# Substitutions in an antibody Fv against an EVE domain protein

The target is an EVE domain-containing protein from the Terrabacteria group.

Target sequence: MAYWLMKTEPNEYSYDNLVNEGITVWDGISNALALKYLRTMKIGDTALIYHTGKERKIVGTAEIVSLPYPNPTLDDPKLLVIQVKVGNRICNPIHLKQIKQDEYFAGFDLVKLPRLSIVPVSVPYWQRLQEMANG

Starting Fv, with heavy chain (HC) and light chain (LC) each numbered sequentially: VH: DVQLVESGGGLVQPGGSLRLSCTVSGISLDNRANTWVRQAPGKGLEYIGYIYTEDNTYYADSVKGRFTISKDTSKNTVYLQMNSLRAEDTAVYYCAREARGRLGPGLWGQGTLVTVSS VL: DIQMTQSPSTLSASVGDRVTITCQSSQNIDLLFLISWYQQKPGKAPKLLIYWASRLESGVPSRFSGSGSGTEFTLTISSLQPDDFATYYCAGQLDGGLWTFGQGTKLEIK

Co-folded model of the target and the binder:
Amino acid sequence: MAYWLMKTEPNEYSYDNLVNEGITVWDGISNALALKYLRTMKIGDTALIYHTGKERKIVGTAEIVSLPYPNPTLDDPKLLVIQVKVGNRICNPIHLKQIKQDEYFAGFDLVKLPRLSIVPVSVPYWQRLQEMANG
Amino acid sequence: DVQLVESGGGLVQPGGSLRLSCTVSGISLDNRANTWVRQAPGKGLEYIGYIYTEDNTYYADSVKGRFTISKDTSKNTVYLQMNSLRAEDTAVYYCAREARGRLGPGLWGQGTLVTVSS
Amino acid sequence: DIQMTQSPSTLSASVGDRVTITCQSSQNIDLLFLISWYQQKPGKAPKLLIYWASRLESGVPSRFSGSGSGTEFTLTISSLQPDDFATYYCAGQLDGGLWTFGQGTKLEIK
């Protein structure tokens, strides 16, 4: 079971949108490294949903519910999408500022690669983020 | 909060050229398909093409070879270059943007009129 | 390429009526998220109403609904309001090409 962080601009698509819809197609991924990570996702993997822009915080979870497949609306089989199902809202959202101030996360790609929209989350990072979310 | 504004429409003679612009505000151009749709006076809607990345474009047969879609991410602007214009290209040209999870155009500009006549 | 055929071309109805607009595709559309419905008022840009054949876009009243599968899709307005008099377009796509619009249905007040 792998863990991921997936970024979205909340003024375009928020966690509340995902709550209302239940399931959606996660699209709009063109960065080669992000696509490489997307290709490795498995059904049942957990994603942290991260709001970009002014919010810059982890707000909830989602479950990966499909294998990656080519975006059927584009004429390029390398451009993939994946389906996600709403998980649980995080009562105490985790701000990027908190993560940056914590030396534990110095090697975390959310900090090191700020333009990467799909970020792998190691089991140790997952556990610490869960502790921060639950108090 | 996201807006699309088309510009560059006008009167042009058959065989002429024109470049339309679609300026996007409130969000980055990256990672979303931008499309051009046209509507001739009194007629229905016709998709004419899209750009997703510089290497991923698609065109309707009616415009292929004459029209080119490009984008300038530094100006957050999508362009439609129209060459060898014909009278049947007379239309209101809309730009539209794919929204997450819709897999198609969800947000539209107000359109710009192109008139091709002698 | 896919063709989308709407019926009727023009529909006259009264406030409070239930109306149905039908769209047929020339091929099976196995992925329901490749079907959308748009509303357009004179002099205005189209607005997305329905995506994935049956899901309402944000801010669209619940009196609108979409359904269908395979080659036949419908847009229903359960109780017509004055603001609903407009032209409606279905749009379909197949195989990573362009969206193809139906010819439109003009909904007029009776």

All structures and outcomes here are computational predictions of the interface, not measurements.

## Variant 1

Changing G to E at HC position 26 (CDR-H1) and L to I at HC position 103 (CDR-H3) is predicted to be neutral. HC position 26 loses its backbone hydrogen bond to target N11, while the isoleucine stays against target V25 and trades D27 for T73. New contacts elsewhere may offset the lost bond. The starting design remains the running best.

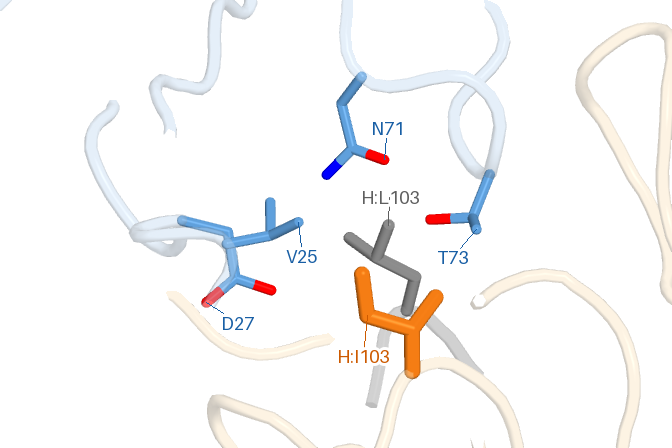
L to I at HC position 103, with the old side chain gray, the new one orange, and target V25, D27, N71 and T73 blue. Throughout, dashed lines are the polar contacts of just the one model drawn; the description keeps to bonds found in a majority of the models.

## Variant 2

Together, R to F at HC position 102 (CDR-H3) and G to Y at LC position 96 (CDR-L3) are computed to be strongly unfavorable. The original arginine forms a salt bridge with target E21, and the glycine backbone hydrogen-bonds to that of target P72. The variant cannot be placed reliably on the target, so lost charge pairing and crowding are only possible explanations.

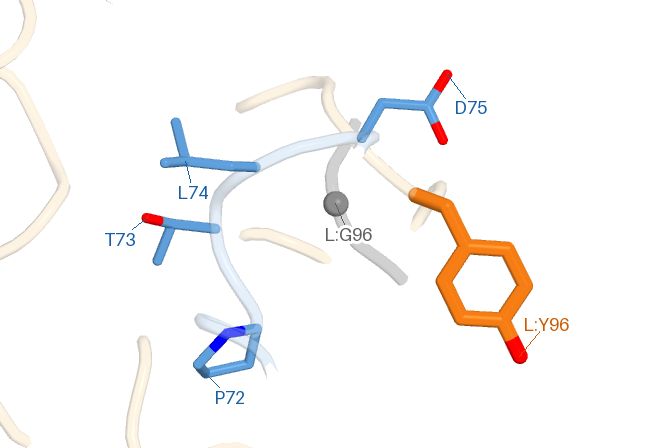
G to Y at LC position 96, overlaid on the earlier design's pose beside target P72 to D75.

## Variant 3

With Y to V at HC position 58 (CDR-H2) and R to S at LC position 55 (CDR-L2), the design ranks about level with the running best, which stands. Valine only grazes target D75, where tyrosine rested, and serine gives up a hydrogen bond to the target I23 backbone. HC Y52 also loses its bond to target I29, suggesting that these contacts are dispensable.

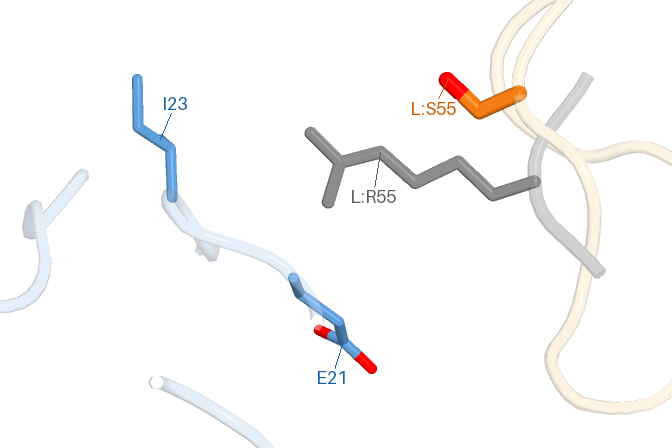
R to S at LC position 55, near target E21 and I23.

## Variant 4

The substitution Y to K at HC position 52 (CDR-H2) is expected to reduce affinity sharply. The tyrosine lies against target L74 and L79 and hydrogen-bonds to the target I29 backbone. No dependable binding mode emerges with lysine, whose flexible, charged side chain probably suits these leucines poorly.

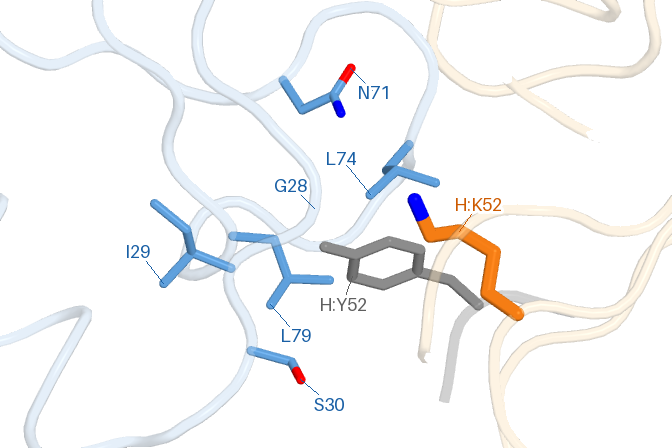
Y to K at HC position 52, near target I29, L74 and L79.

## Variant 5

At the same site, Y to G at HC position 52 ranks far lower than the running best. Glycine removes the side chain altogether, and the modelled complex is again uncertain. Because no charge is introduced here, loss of the ring against target L74 and L79 is the likelier common cause.

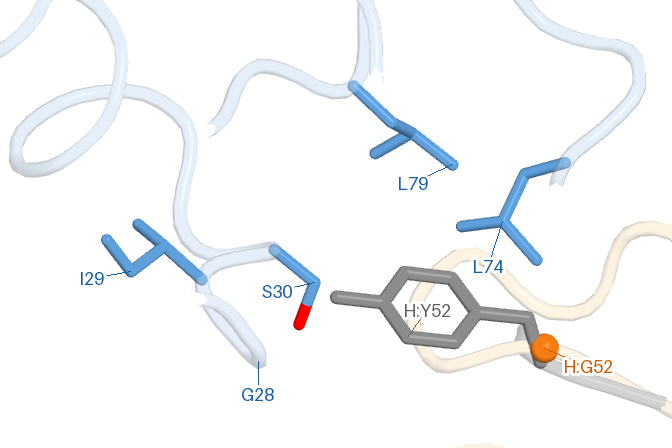
Y to G at HC position 52, overlaid on the earlier design's pose with target I29, L74 and L79.

## Variant 6

Changing L to V at LC position 34 (CDR-L1) leaves predicted affinity about the same. Either aliphatic side chain meets target P72, so the shorter one appears sufficient. Added contacts from CDR-L3 to target T73 and D75 bring no clear benefit, and the substitution is not kept.

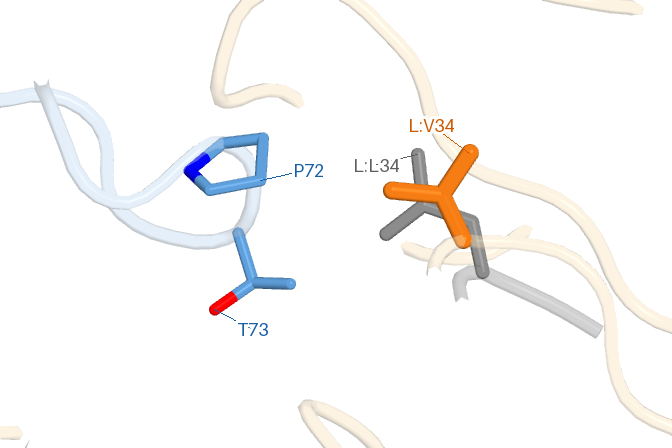
L to V at LC position 34, beside target P72 and T73.

## Variant 7

The substitution R to Q at HC position 32 (CDR-H1) is predicted to be strongly beneficial and gives the new running best. Arginine forms salt bridges with target E12 and D27, whereas glutamine simply hydrogen-bonds to D27. Elsewhere, HC G101 gains a backbone hydrogen bond with target V25, LC F33 meets that same valine, and LC D95 reaches target P72.

The smaller, neutral side chain may let neighboring loops settle closer. HC R97 already pairs with target E12, which could make a second arginine redundant.

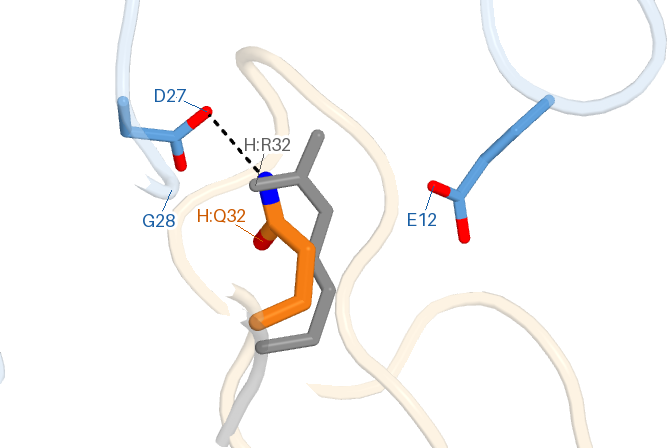
R to Q at HC position 32, with target E12, D27 and G28.

## Variant 8

Changing E to Y at HC position 98 (CDR-H3) is computed to be unfavorable. The glutamate sits near the like-charged target D27 in the starting design, while tyrosine leans on target T73. Other contacts form, although LC D95 leaves target P72. Removing a repulsion might be expected to help, and the contacts do not readily explain the decline.

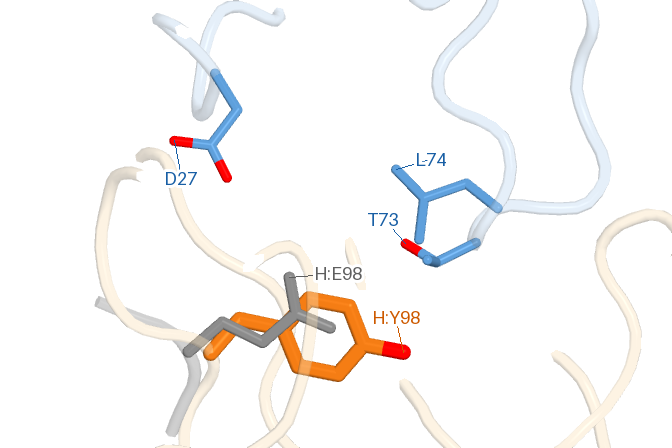
E to Y at HC position 98, near target D27, T73 and L74.

## Variant 9

Combining R to S at HC position 97 (CDR-H3) with D to G at LC position 95 (CDR-L3) is predicted to be highly deleterious. Serine cannot replace the salt bridge to target E12, and glycine has no side chain to rest on target P72. Either loss could be responsible, as the predicted complex is too uncertain to interpret.

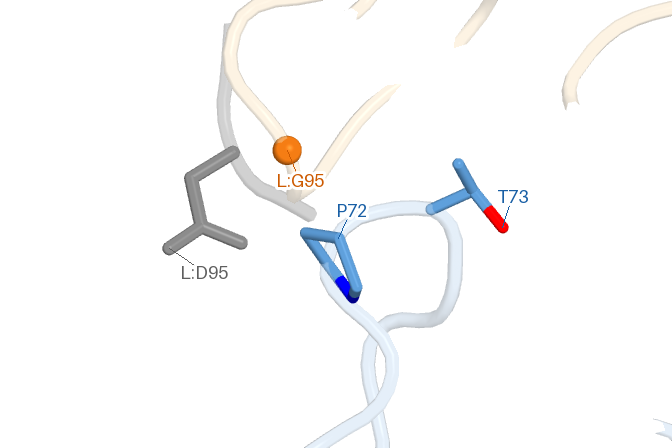
D to G at LC position 95, overlaid on the earlier design's pose beside target P72 and T73.

## Variant 10

The pair Y to K at HC position 58 and R to F at HC position 100 (CDR-H3) is expected to enhance affinity, and both join the running best. Lysine turns a packing contact with target D75 into a salt bridge. Phenylalanine gives up arginine's hydrogen bonds to target K7, T8 and D27 but stays against the aromatic target residues Y13 and W26.

CDR-H1 also gains contacts with target E9 and N11. Charge pairing and aromatic packing are both plausible contributors, and their effects cannot be separated.

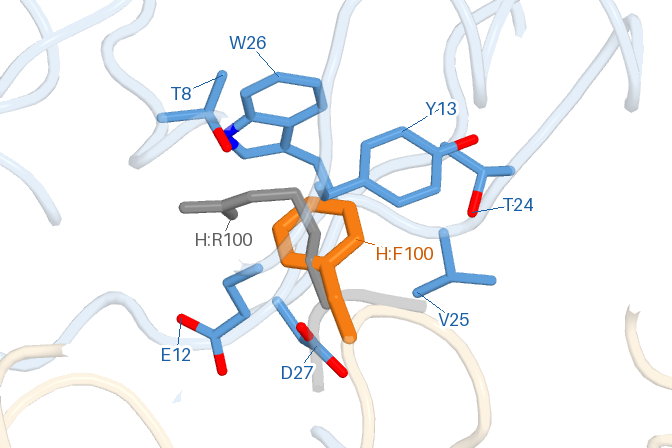
R to F at HC position 100, with target T8, Y13, W26 and D27.

## Variant 11

This variant combines Y to F at HC position 52, E to Y at HC position 98 and D to V at LC position 95. It ranks higher and becomes the running best.

Phenylalanine loses the hydrogen bond to target I29 but still covers target G28 to S30, L74 and L79, suggesting that the ring matters more than the hydroxyl. Valine offers target P72 a nonpolar partner in place of a charged one, and LC W99 gains contact with target T73. HC Y98, like the glutamate it replaces, only brushes the target. It is unfavorable alone in variant 8, so its partners may outweigh it or alter its effect.

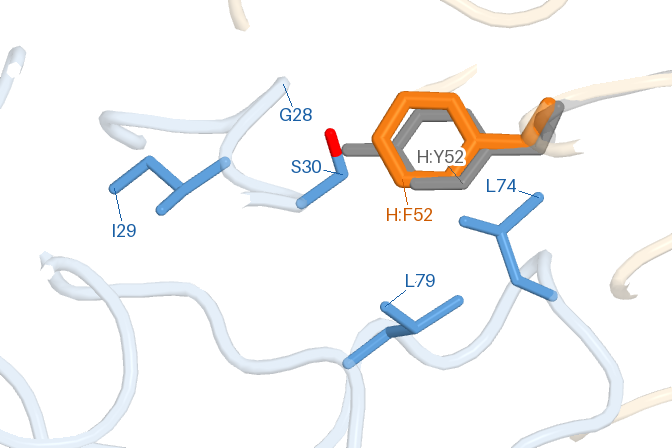
Y to F at HC position 52, with target G28 to S30, L74 and L79.

## Variant 12

Changing Y to L at HC position 50 (CDR-H2) and L to I at LC position 94 (CDR-L3) is computed to be neutral, and neither is kept. HC L50 retains contact with target L74 but loses the hydrogen bond to the D75 backbone. New bonds from HC K58 and Y98 to target T73 may compensate. LC position 94 scarcely reaches target P72 in either form.

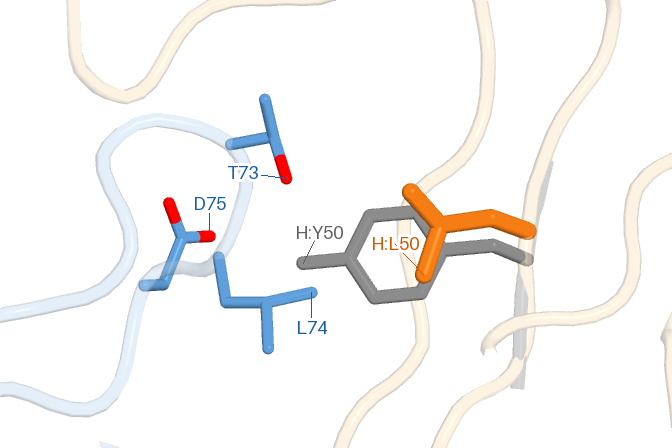
Y to L at HC position 50, beside target T73, L74 and D75.

## Variant 13

With F to W at HC position 100 and L to I at LC position 94, the design ranks lower. Tryptophan extends beyond target Y13 and W26 to T8 and E12, while LC R55 loses its bond to the target I23 backbone. The isoleucine remains peripheral and is tolerated in variant 12, so the larger ring is the likelier cause, perhaps by shifting the fit.

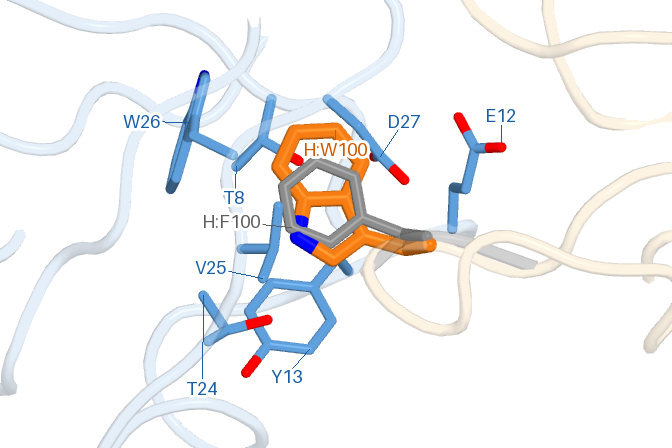
F to W at HC position 100, with target T8, E12, Y13 and W26.

## Variant 14

The framework substitution Y to F at LC position 51 is predicted to be neutral. Tyrosine only skims target E21, and phenylalanine makes no consistent contact, so the hydroxyl seems to contribute little. The running best is unchanged.

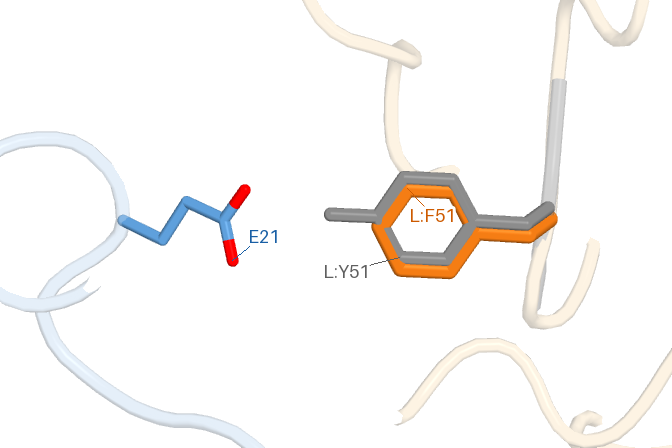
Y to F at LC position 51, near target E21.

## Variant 15

Together, F to V at HC position 100, Y to K at LC position 51 and V to I at LC position 95 are expected to reduce affinity greatly. HC V100 touches target Y13 but no longer W26, and HC S28 and N31 lose hydrogen bonds to target E9. The lysine gains a salt bridge with target E21, and the isoleucine stays on target P72. Lost aromatic packing is a plausible cause, though it is not isolated.

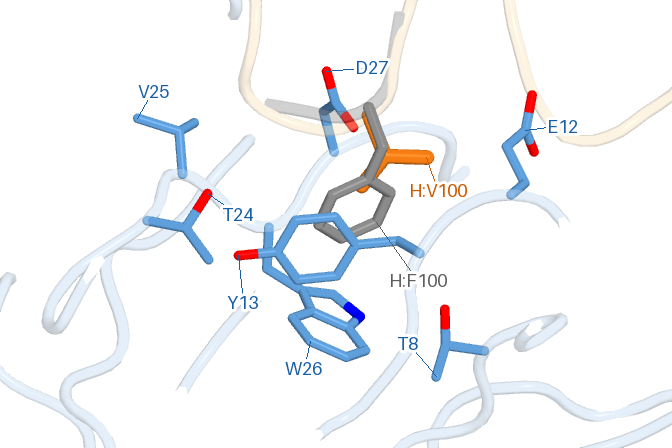
F to V at HC position 100, near target Y13 and W26.

## Variant 16

Changing N to T at HC position 31 (CDR-H1) and G to W at HC position 101 (CDR-H3) is computed to be strongly unfavorable. Threonine loses the hydrogen bond to target E9. Tryptophan keeps the backbone bond to target D27 and spreads over target Y13, L18 and T24 to W26. However, HC F100 leaves target W26, and HC G26 and LC R55 lose bonds to target N11 and E21, respectively. The added bulk may displace more useful contacts than it creates.

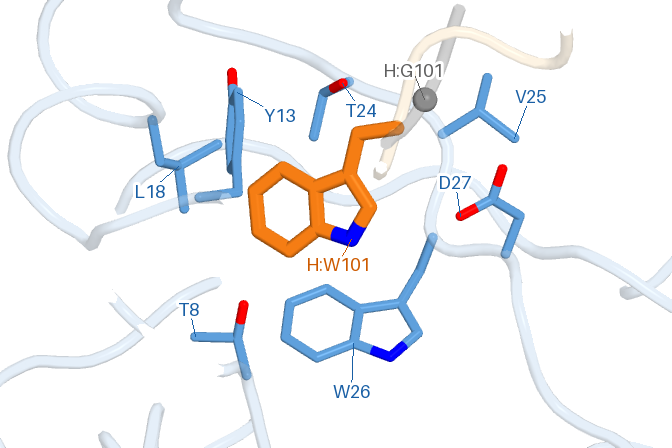
G to W at HC position 101, with target Y13, L18 and T24 to D27.

## The final design

Variant 11 is the overall best and ranks far higher than the start. It carries HC Q32, F52, K58, Y98 and F100, together with LC V95.

Final sequence: VH: DVQLVESGGGLVQPGGSLRLSCTVSGISLDNQANTWVRQAPGKGLEYIGYIFTEDNTKYADSVKGRFTISKDTSKNTVYLQMNSLRAEDTAVYYCARYAFGRLGPGLWGQGTLVTVSS VL: DIQMTQSPSTLSASVGDRVTITCQSSQNIDLLFLISWYQQKPGKAPKLLIYWASRLESGVPSRFSGSGSGTEFTLTISSLQPDDFATYYCAGQLVGGLWTFGQGTKLEIK

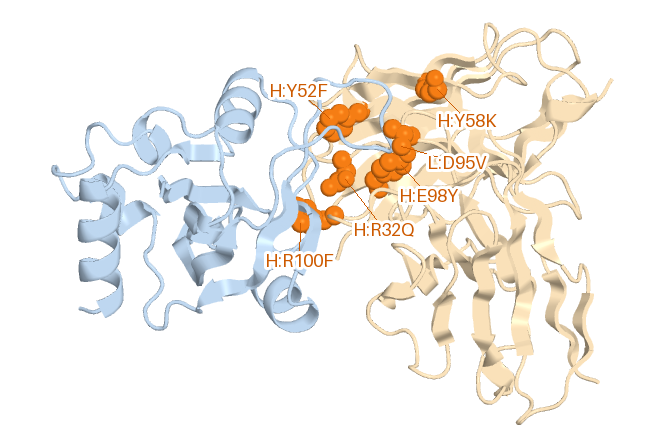
The final complex, with the target pale blue, the binder pale orange, and side chains that differ from the start as orange spheres.

## What this target wants from a binder

The predictions favor an aromatic ring at HC position 52, against target L74 and L79, and phenylalanine at HC position 100, against target Y13 and W26. At HC position 32, they prefer glutamine to arginine beside target D27, the only gain traced to a single substitution.

Around these sites, the best model pairs HC K58, R97 and R102 with target D75, E12 and E21, respectively. Aliphatic LC L31, L34 and V95 surround target P72, while glycines at HC position 101 and LC position 96 supply backbone hydrogen bonds.

The predictions disfavor removing the ring at HC position 52. Designs also rank lower when they resize HC F100, replace HC R97 or R102, or put large rings in place of those glycines, although each of these findings comes from combined substitutions. Extra contacts or salt bridges do not by themselves ensure higher predicted affinity.